Q: What are the target and the starting binder?

A: The target is a putative URI-domain endonuclease from the Bacteroidota/Chlorobiota group, and the binder is a nanobody, numbered sequentially along its chain. All structures and outcomes here are computed predictions, not measurements.

Target: MKVPHTYITTNTYNKVIYTGVTSDIVKRVKQHKEKYYKGFSSRYNCDKLVFYREFPTMLEAIAFEKKLKAGNRKNKEKLINEMNPEWKDLSEGWYE

Starting binder: EVQLVESGGGLVQAGGSLRLSCVASGISSVMKFGAWYRQPPGNERDWVATINGDLSSEADSVKGRFTVSRDNAKNTLYLQMNSLEPEDTATYYCWDLFRRIWGQGTLVTVSS

Here is the predicted structure of the unmutated complex.
Amino acid sequence: MKVPHTYITTNTYNKVIYTGVTSDIVKRVKQHKEKYYKGFSSRYNCDKLVFYREFPTMLEAIAFEKKLKAGNRKNKEKLINEMNPEWKDLSEGWYE
Amino acid sequence: EVQLVESGGGLVQAGGSLRLSCVASGISSVMKFGAWYRQPPGNERDWVATINGDLSSEADSVKGRFTVSRDNAKNTLYLQMNSLEPEDTATYYCWDLFRRIWGQGTLVTVSS
Repeated sequence: MKVPHTYITTNTYNKVIYTGVTSDIVKRVKQHKEKYYKGFSSRYNCDKLVFYREFPTMLEAIAFEKKLKAGNRKNKEKLINEMNPEWKDLSEGWYE
Repeated sequence: EVQLVESGGGLVQAGGSLRLSCVASGISSVMKFGAWYRQPPGNERDWVATINGDLSSEADSVKGRFTVSRDNAKNTLYLQMNSLEPEDTATYYCWDLFRRIWGQGTLVTVSS
């Protein structure tokens, strides 16, 4: 079944931020990690999951994603710091 | 086959407490990313709480009253429900985000 999430990933240095929406966050984060194995440098490896929020519907998750994309970096950092102040990879241990 | 088995539901008076358990039958591994959902009568399933490693989060409607926890030794996910209200009446489901399986649910009825 769908479990809609809006999420934020970043690189190792917390410099590049990506916002996305998915119905399967475990699969989507794995895809981010696999995509960067195909030749992109570590500067562009946005495979560290630093924020997620669950929603009852994809429409609500998409609406929240659009709100975040329309906002600035400071808005995203506020959400990350509230949930994950140490900016840990929230997917650590998922794919062992 | 792999099954999630919820238990601990029942009839309870408003203001009371219940502790729900979810154990993975036929699985020896720890649930790394687990959640509780509830389905009130005649409504859709709503998210209640999630635990991922040491990080937990709860829906605003239950924050401060419900606590999700995990016992790795028992491969069991818990939902401690305090200060129960009639609007908490629902079938409560355990969800394993890795295996993408639901339990069969346990009914919680809160009477006034």

Q: How does the starting design sit?

A: It has no reliably predicted placement on the target. It is the first incumbent, the best design so far, on which the next variant is built.

Q: Will G53A, in CDR2, let the binder engage the target more strongly?

A: Yes, more strongly, as predicted. Alanine adds a methyl group and restricts the backbone, but A53 makes no consistent contact with the target, so contacts don't explain the gain. This variant becomes the incumbent.

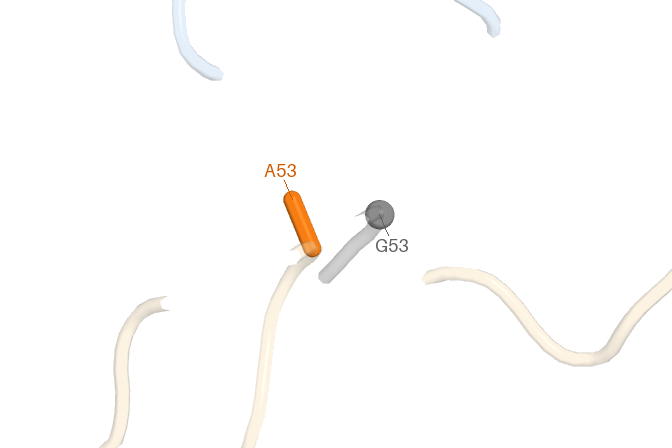
G53A, with no target residue near enough to draw; close-ups show old side chains in gray, new ones in orange and target residues in blue. Dashes in these pictures mark polar contacts in a single prediction; the discussion ignores those that don't recur across predictions.

Q: Is L97Y, in CDR3, a neutral change for binding?

A: No, it's predicted to be highly beneficial. Tyrosine keeps leucine's packing against target V3 and adds a hydrogen bond to target E54, which binder W47 and T50 stop bonding to. Binder F33 gains packing on target V26, N52 trades packing on target Y52 for a hydrogen bond, and R100 bonds to the target's M1 backbone. A ring tipped with a hydroxyl probably suits this mixed hydrophobic and acidic spot. Y97 is carried forward.

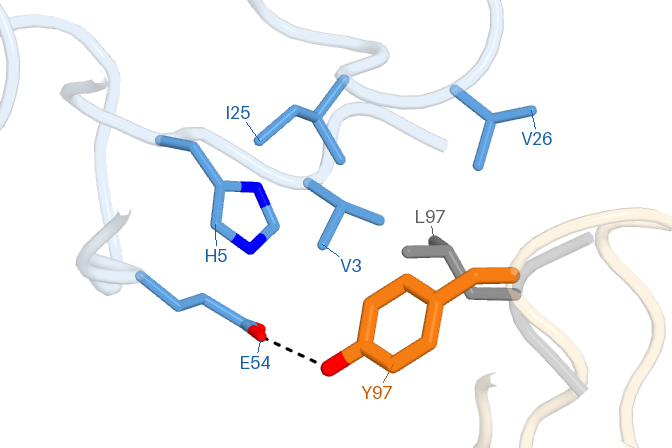
L97Y with target V3, H5, I25, V26 and E54.

Q: Does K32Y/F33K/N52L/F98L raise, lower or preserve binding?

A: It lowers predicted binding sharply, and the pose changes. In CDR1, Y32 gives up lysine's salt bridge to target E96 for contacts with target H5, I25 and W94, while K33 leaves target I25 and V26 and bonds to nearby backbone. L52 cannot make asparagine's side-chain hydrogen bonds, and L98 moves from target V26 and W94 to L90. No single change can be blamed, and the incumbent stays.

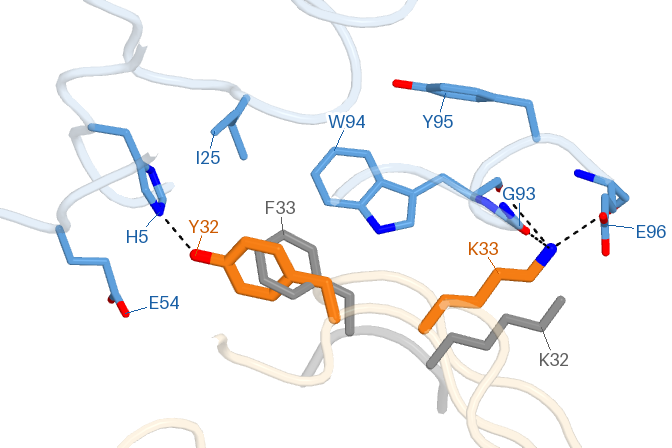
F33K and K32Y with target H5, I25, G93, W94 and E96.

Q: Would the binder bind better or worse after N52Q/L55I/W95R/F98I?

A: Much worse, apparently, in the prediction. The longer Q52 still reaches target Y52 and L90 but loses target W94. In CDR3, R95 gives up tryptophan's packing on target M1 and V3. Both isoleucines keep hydrophobic contacts, so positions 52 and 95 are the likelier suspects, though neither is isolated.

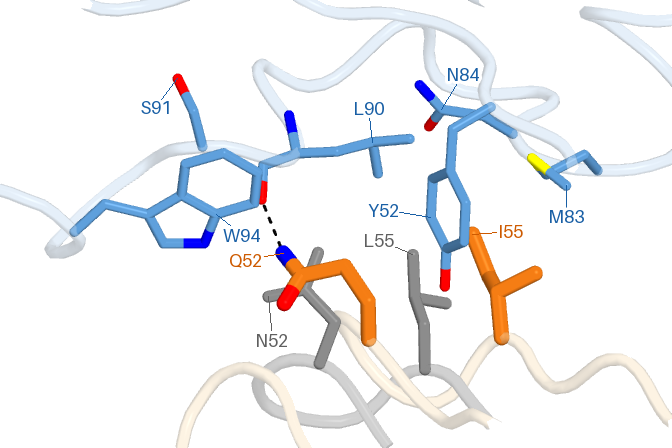
N52Q and L55I with target Y52, M83, L90 and W94.

Q: Will R100K, in CDR3, strengthen the binder's hold?

A: No, the predicted hold is about the same. Lysine keeps the salt bridge to target D24, while losing arginine's packing there and its hydrogen bond to the target's M1 backbone. The positive charge may be what matters. The incumbent keeps R100.

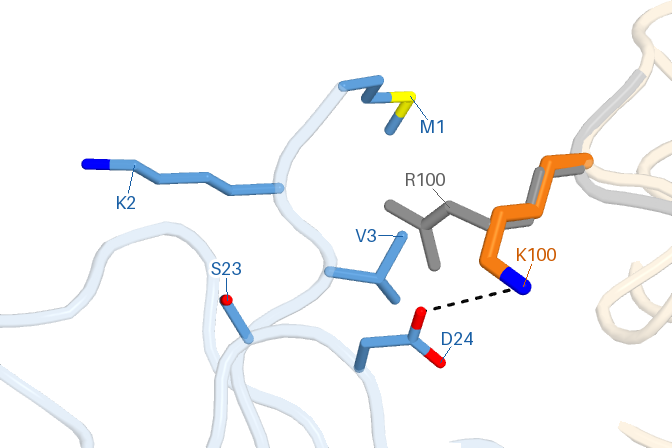
R100K with target M1, V3 and D24.

Q: Is N52K/L55P/F98I/R100K neutral?

A: No, it's predicted to be very detrimental. K52 only rests against target Y52, without asparagine's hydrogen bonds to target Y52, W94 and the L90 backbone. P55 loses leucine's contact with target L90, I98 keeps target W94 but not V26, and binder W95 slips off target V3. Since R100K alone changes little, the trouble probably lies among the other changes.

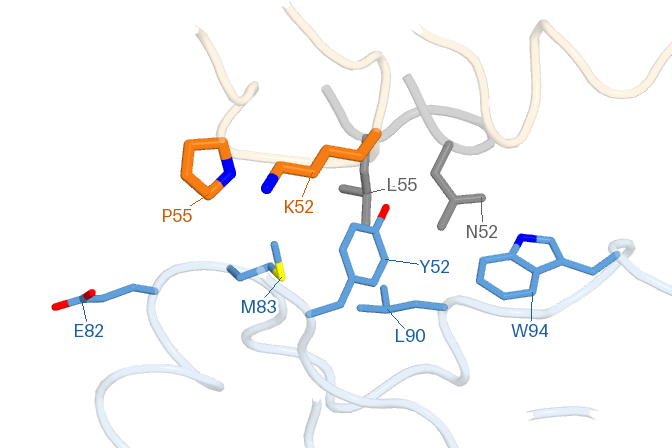
N52K and L55P with target Y52, M83, L90 and W94.

Q: What does N52T alone do to binding?

A: It lowers it greatly, by prediction. Threonine still hydrogen-bonds to target W94 and the L90 backbone, but merely packs against target Y52 instead of bonding to it. Binder K32, T50 and A53 gain packing, and R100 loses some. The extra packing apparently cannot replace the reach and geometry of asparagine's amide.

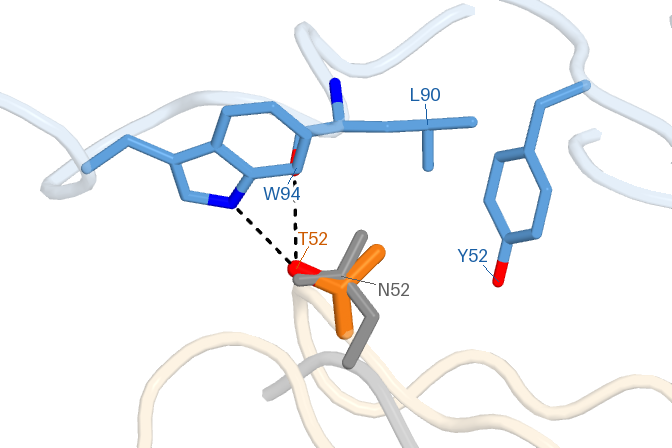
N52T with target Y52, L90 and W94.

Q: Is binding better or worse with F33E/T50H/N52D/Y97D?

A: It's expected to be far worse, with no trustworthy pose left. The changes put acids where F33 meets hydrophobic target I25, V26 and W94, where N52 makes its hydrogen bonds, and where Y97 meets the acidic target E54. H50 replaces a threonine that only grazes that glutamate. Buried charge and repulsion are plausible causes, but their shares are unknown.

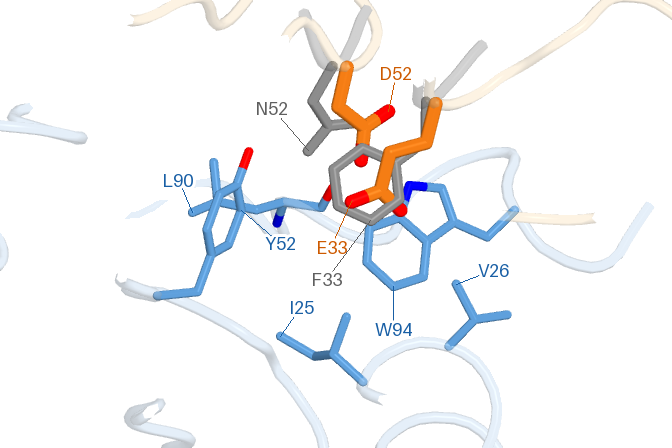
F33E and N52D laid onto the earlier design's pose, with target I25, V26, Y52, L90 and W94.

Q: Will L55V/S57T/F98I/R100K make the binder engage more strongly?

A: Yes, the modelled binding is stronger. In CDR2, V55 packs against target M83 where leucine met L90, and T57 brushes M83, whereas serine had no lasting contact. I98 keeps target W94 while losing V26, and K100 retains the salt bridge to target D24. A better fit at the methionine may help, but no change can take sole credit. All four enter the new incumbent.

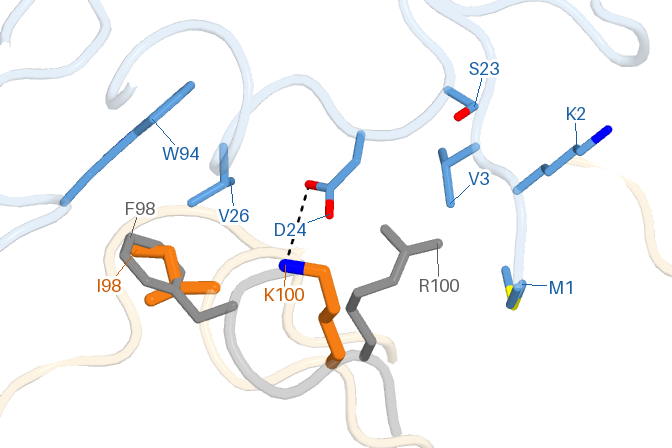
R100K and F98I with target M1, D24, V26 and W94.

Q: Is F33I/T50I/D54N/Y97E neutral as far as binding goes?

A: No, the prediction is strongly detrimental. F33 spans target I25, V26, Y52 and W94, but I33 reaches only W94. E97 loses tyrosine's contacts and brings its negative charge close to target D24. I50 packs on target E54, binder N54 loses a faint touch on target K88, and N52 stops bonding to target Y52. Lost aromatic packing and repulsion could both contribute.

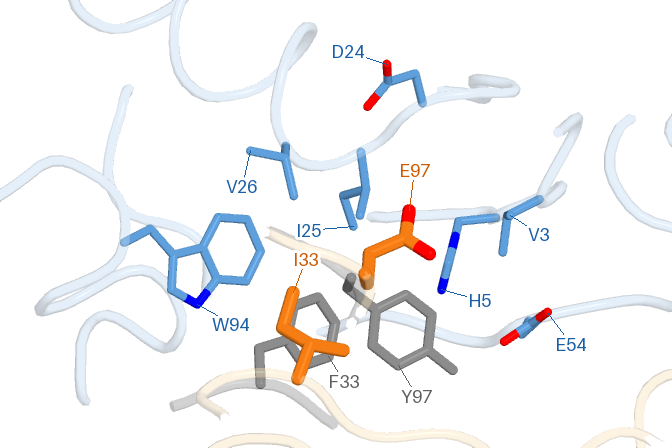
Y97E and F33I with target V3, D24, I25, V26, E54 and W94.

Q: Does F33Q raise, lower or preserve binding?

A: It lowers computed binding steeply, and the binder no longer docks convincingly. Glutamine is polar and flexible, and presumably cannot cover the hydrophobic patch that the flat phenyl ring fills.

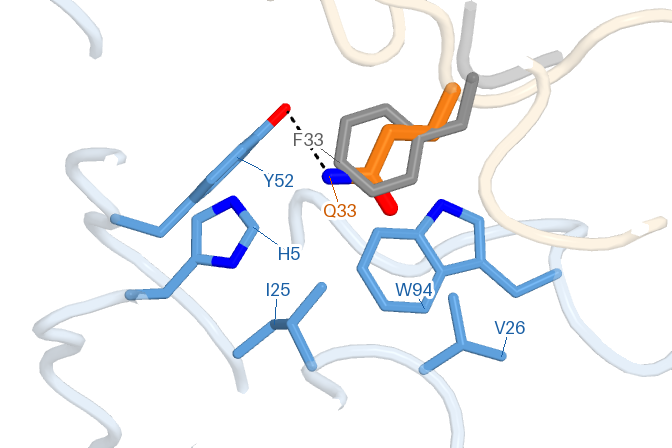
F33Q with target I25, V26, Y52 and W94.

Q: Would N52L/D54N/V55N/Y97R bind better or worse?

A: Far worse, the prediction suggests, and again without a dependable pose. The variant removes the amide at binder position 52, the acid near target K88, the valine on target M83 and the tyrosine on target V3 and E54. Arginine might in principle pair with that glutamate, but this combination gives no sign of it.

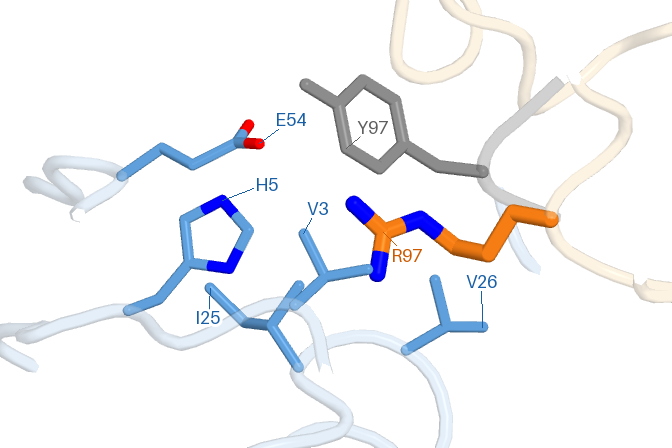
Y97R with target V3, H5, V26 and E54.

Q: Will N52G tighten the interaction?

A: No, it's predicted to be much weaker. With no side chain, G52 loses the bonds to target Y52, L90 and W94, and only skims target E54 in a different pose. Together with N52T, this suggests that the asparagine helps fix how the binder sits.

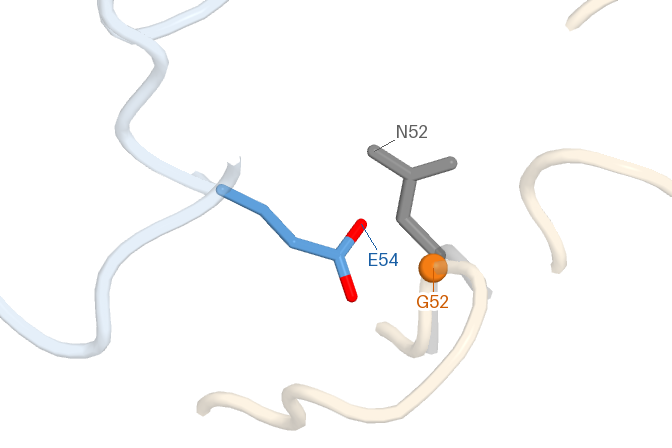
N52G, with the old binder laid onto the new pose and target E54 drawn.

Q: Is F33G a neutral change?

A: No, it's modelled as very harmful. Of the patch that phenylalanine covers, glycine only just reaches target W94. Binder N52 also loses its bond to the target's L90 backbone, and Y97 comes off target V3, while Y37, T50 and A53 gain packing. The ring seems to support the surrounding contacts as well as its own.

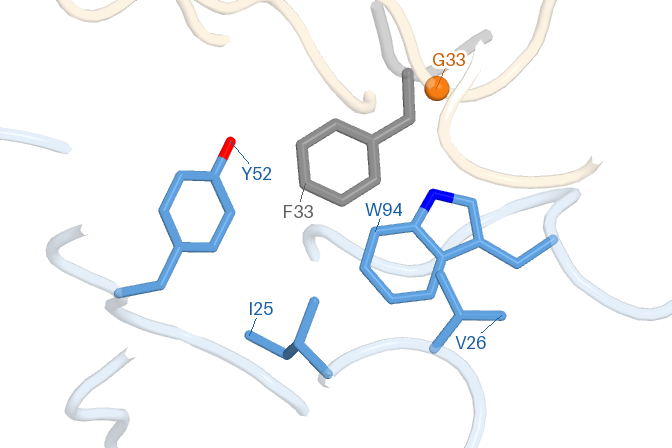
F33G with target I25, V26, Y52 and W94.

Q: Which way does T50M, in CDR2, move binding?

A: It lowers it, in the prediction. Threonine lies lightly against target Y52 and E54. Methionine packs on target Y52, and binder Y97 gains packing on target E54. These contacts don't account for the drop, though the longer side chain may crowd the site.

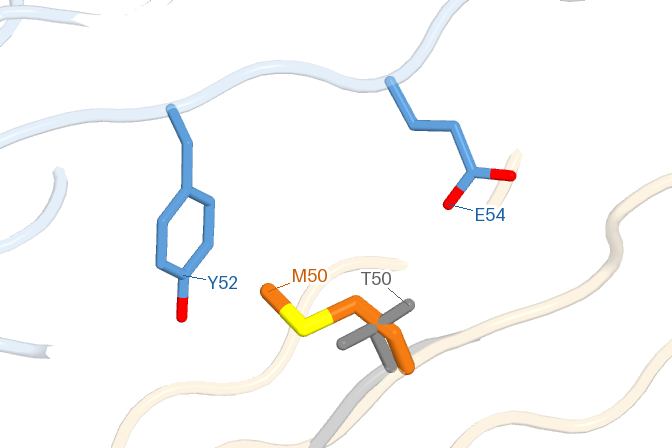
T50M with target Y52 and E54.

Q: Would the binder fare better or worse after Y97N?

A: Much worse, as predicted. Asparagine only grazes target V3 and V26 and makes no hydrogen bond to target E54. Binder F33 and N52 also lose their packing and bonding, respectively, with target Y52. Polarity alone seems insufficient, and tyrosine's length and ring probably both matter.

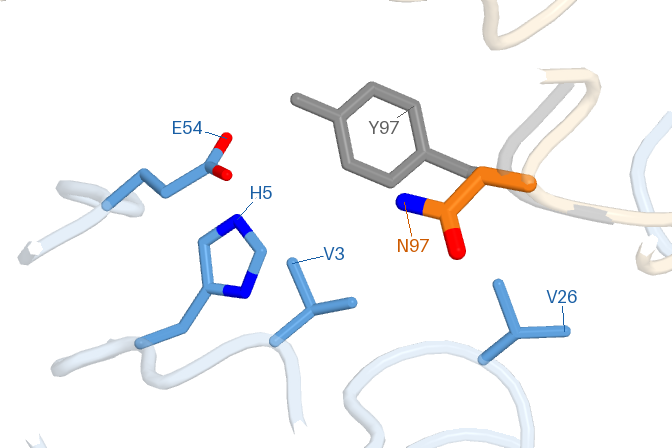
Y97N with target V3, H5, V26 and E54.

Q: Which design is best overall?

A: The one carrying G53A/L55V/S57T/L97Y/F98I/R100K. It has a confidently modelled interface and is predicted to bind far better than the start.

Final binder: EVQLVESGGGLVQAGGSLRLSCVASGISSVMKFGAWYRQPPGNERDWVATINADVSTEADSVKGRFTVSRDNAKNTLYLQMNSLEPEDTATYYCWDYIRKIWGQGTLVTVSS

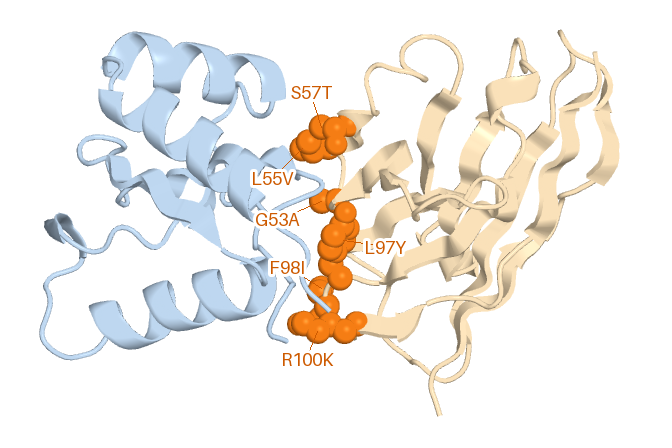
The final complex, with the target pale blue, the binder pale orange and side chains that differ from the start as orange spheres.

Q: What does this target want from a binder?

A: The predictions favor three anchors on the binder. F33 lays an aromatic ring over target I25, V26, Y52 and W94. N52 offers a short amide to target Y52, W94 and the L90 backbone. Y97 packs on target V3 while its hydroxyl reaches target E54.

Around them, the favored design has hydrophobic V55 on target M83, I98 on target W94, and W95 and framework W102 on target M1. Framework Y37 and W47 meet target E54. Either lysine or arginine at binder position 100 serves target D24, and alanine is preferred to glycine at 53.

The predictions argue against a small or polar residue at binder position 33, replacing the asparagine at 52, shortening 97, and methionine at 50. Acids at 33 or 97 also look risky, though they appear only alongside other changes. Extra contacts alone are no guide, since several variants gain packing and are still predicted to bind worse.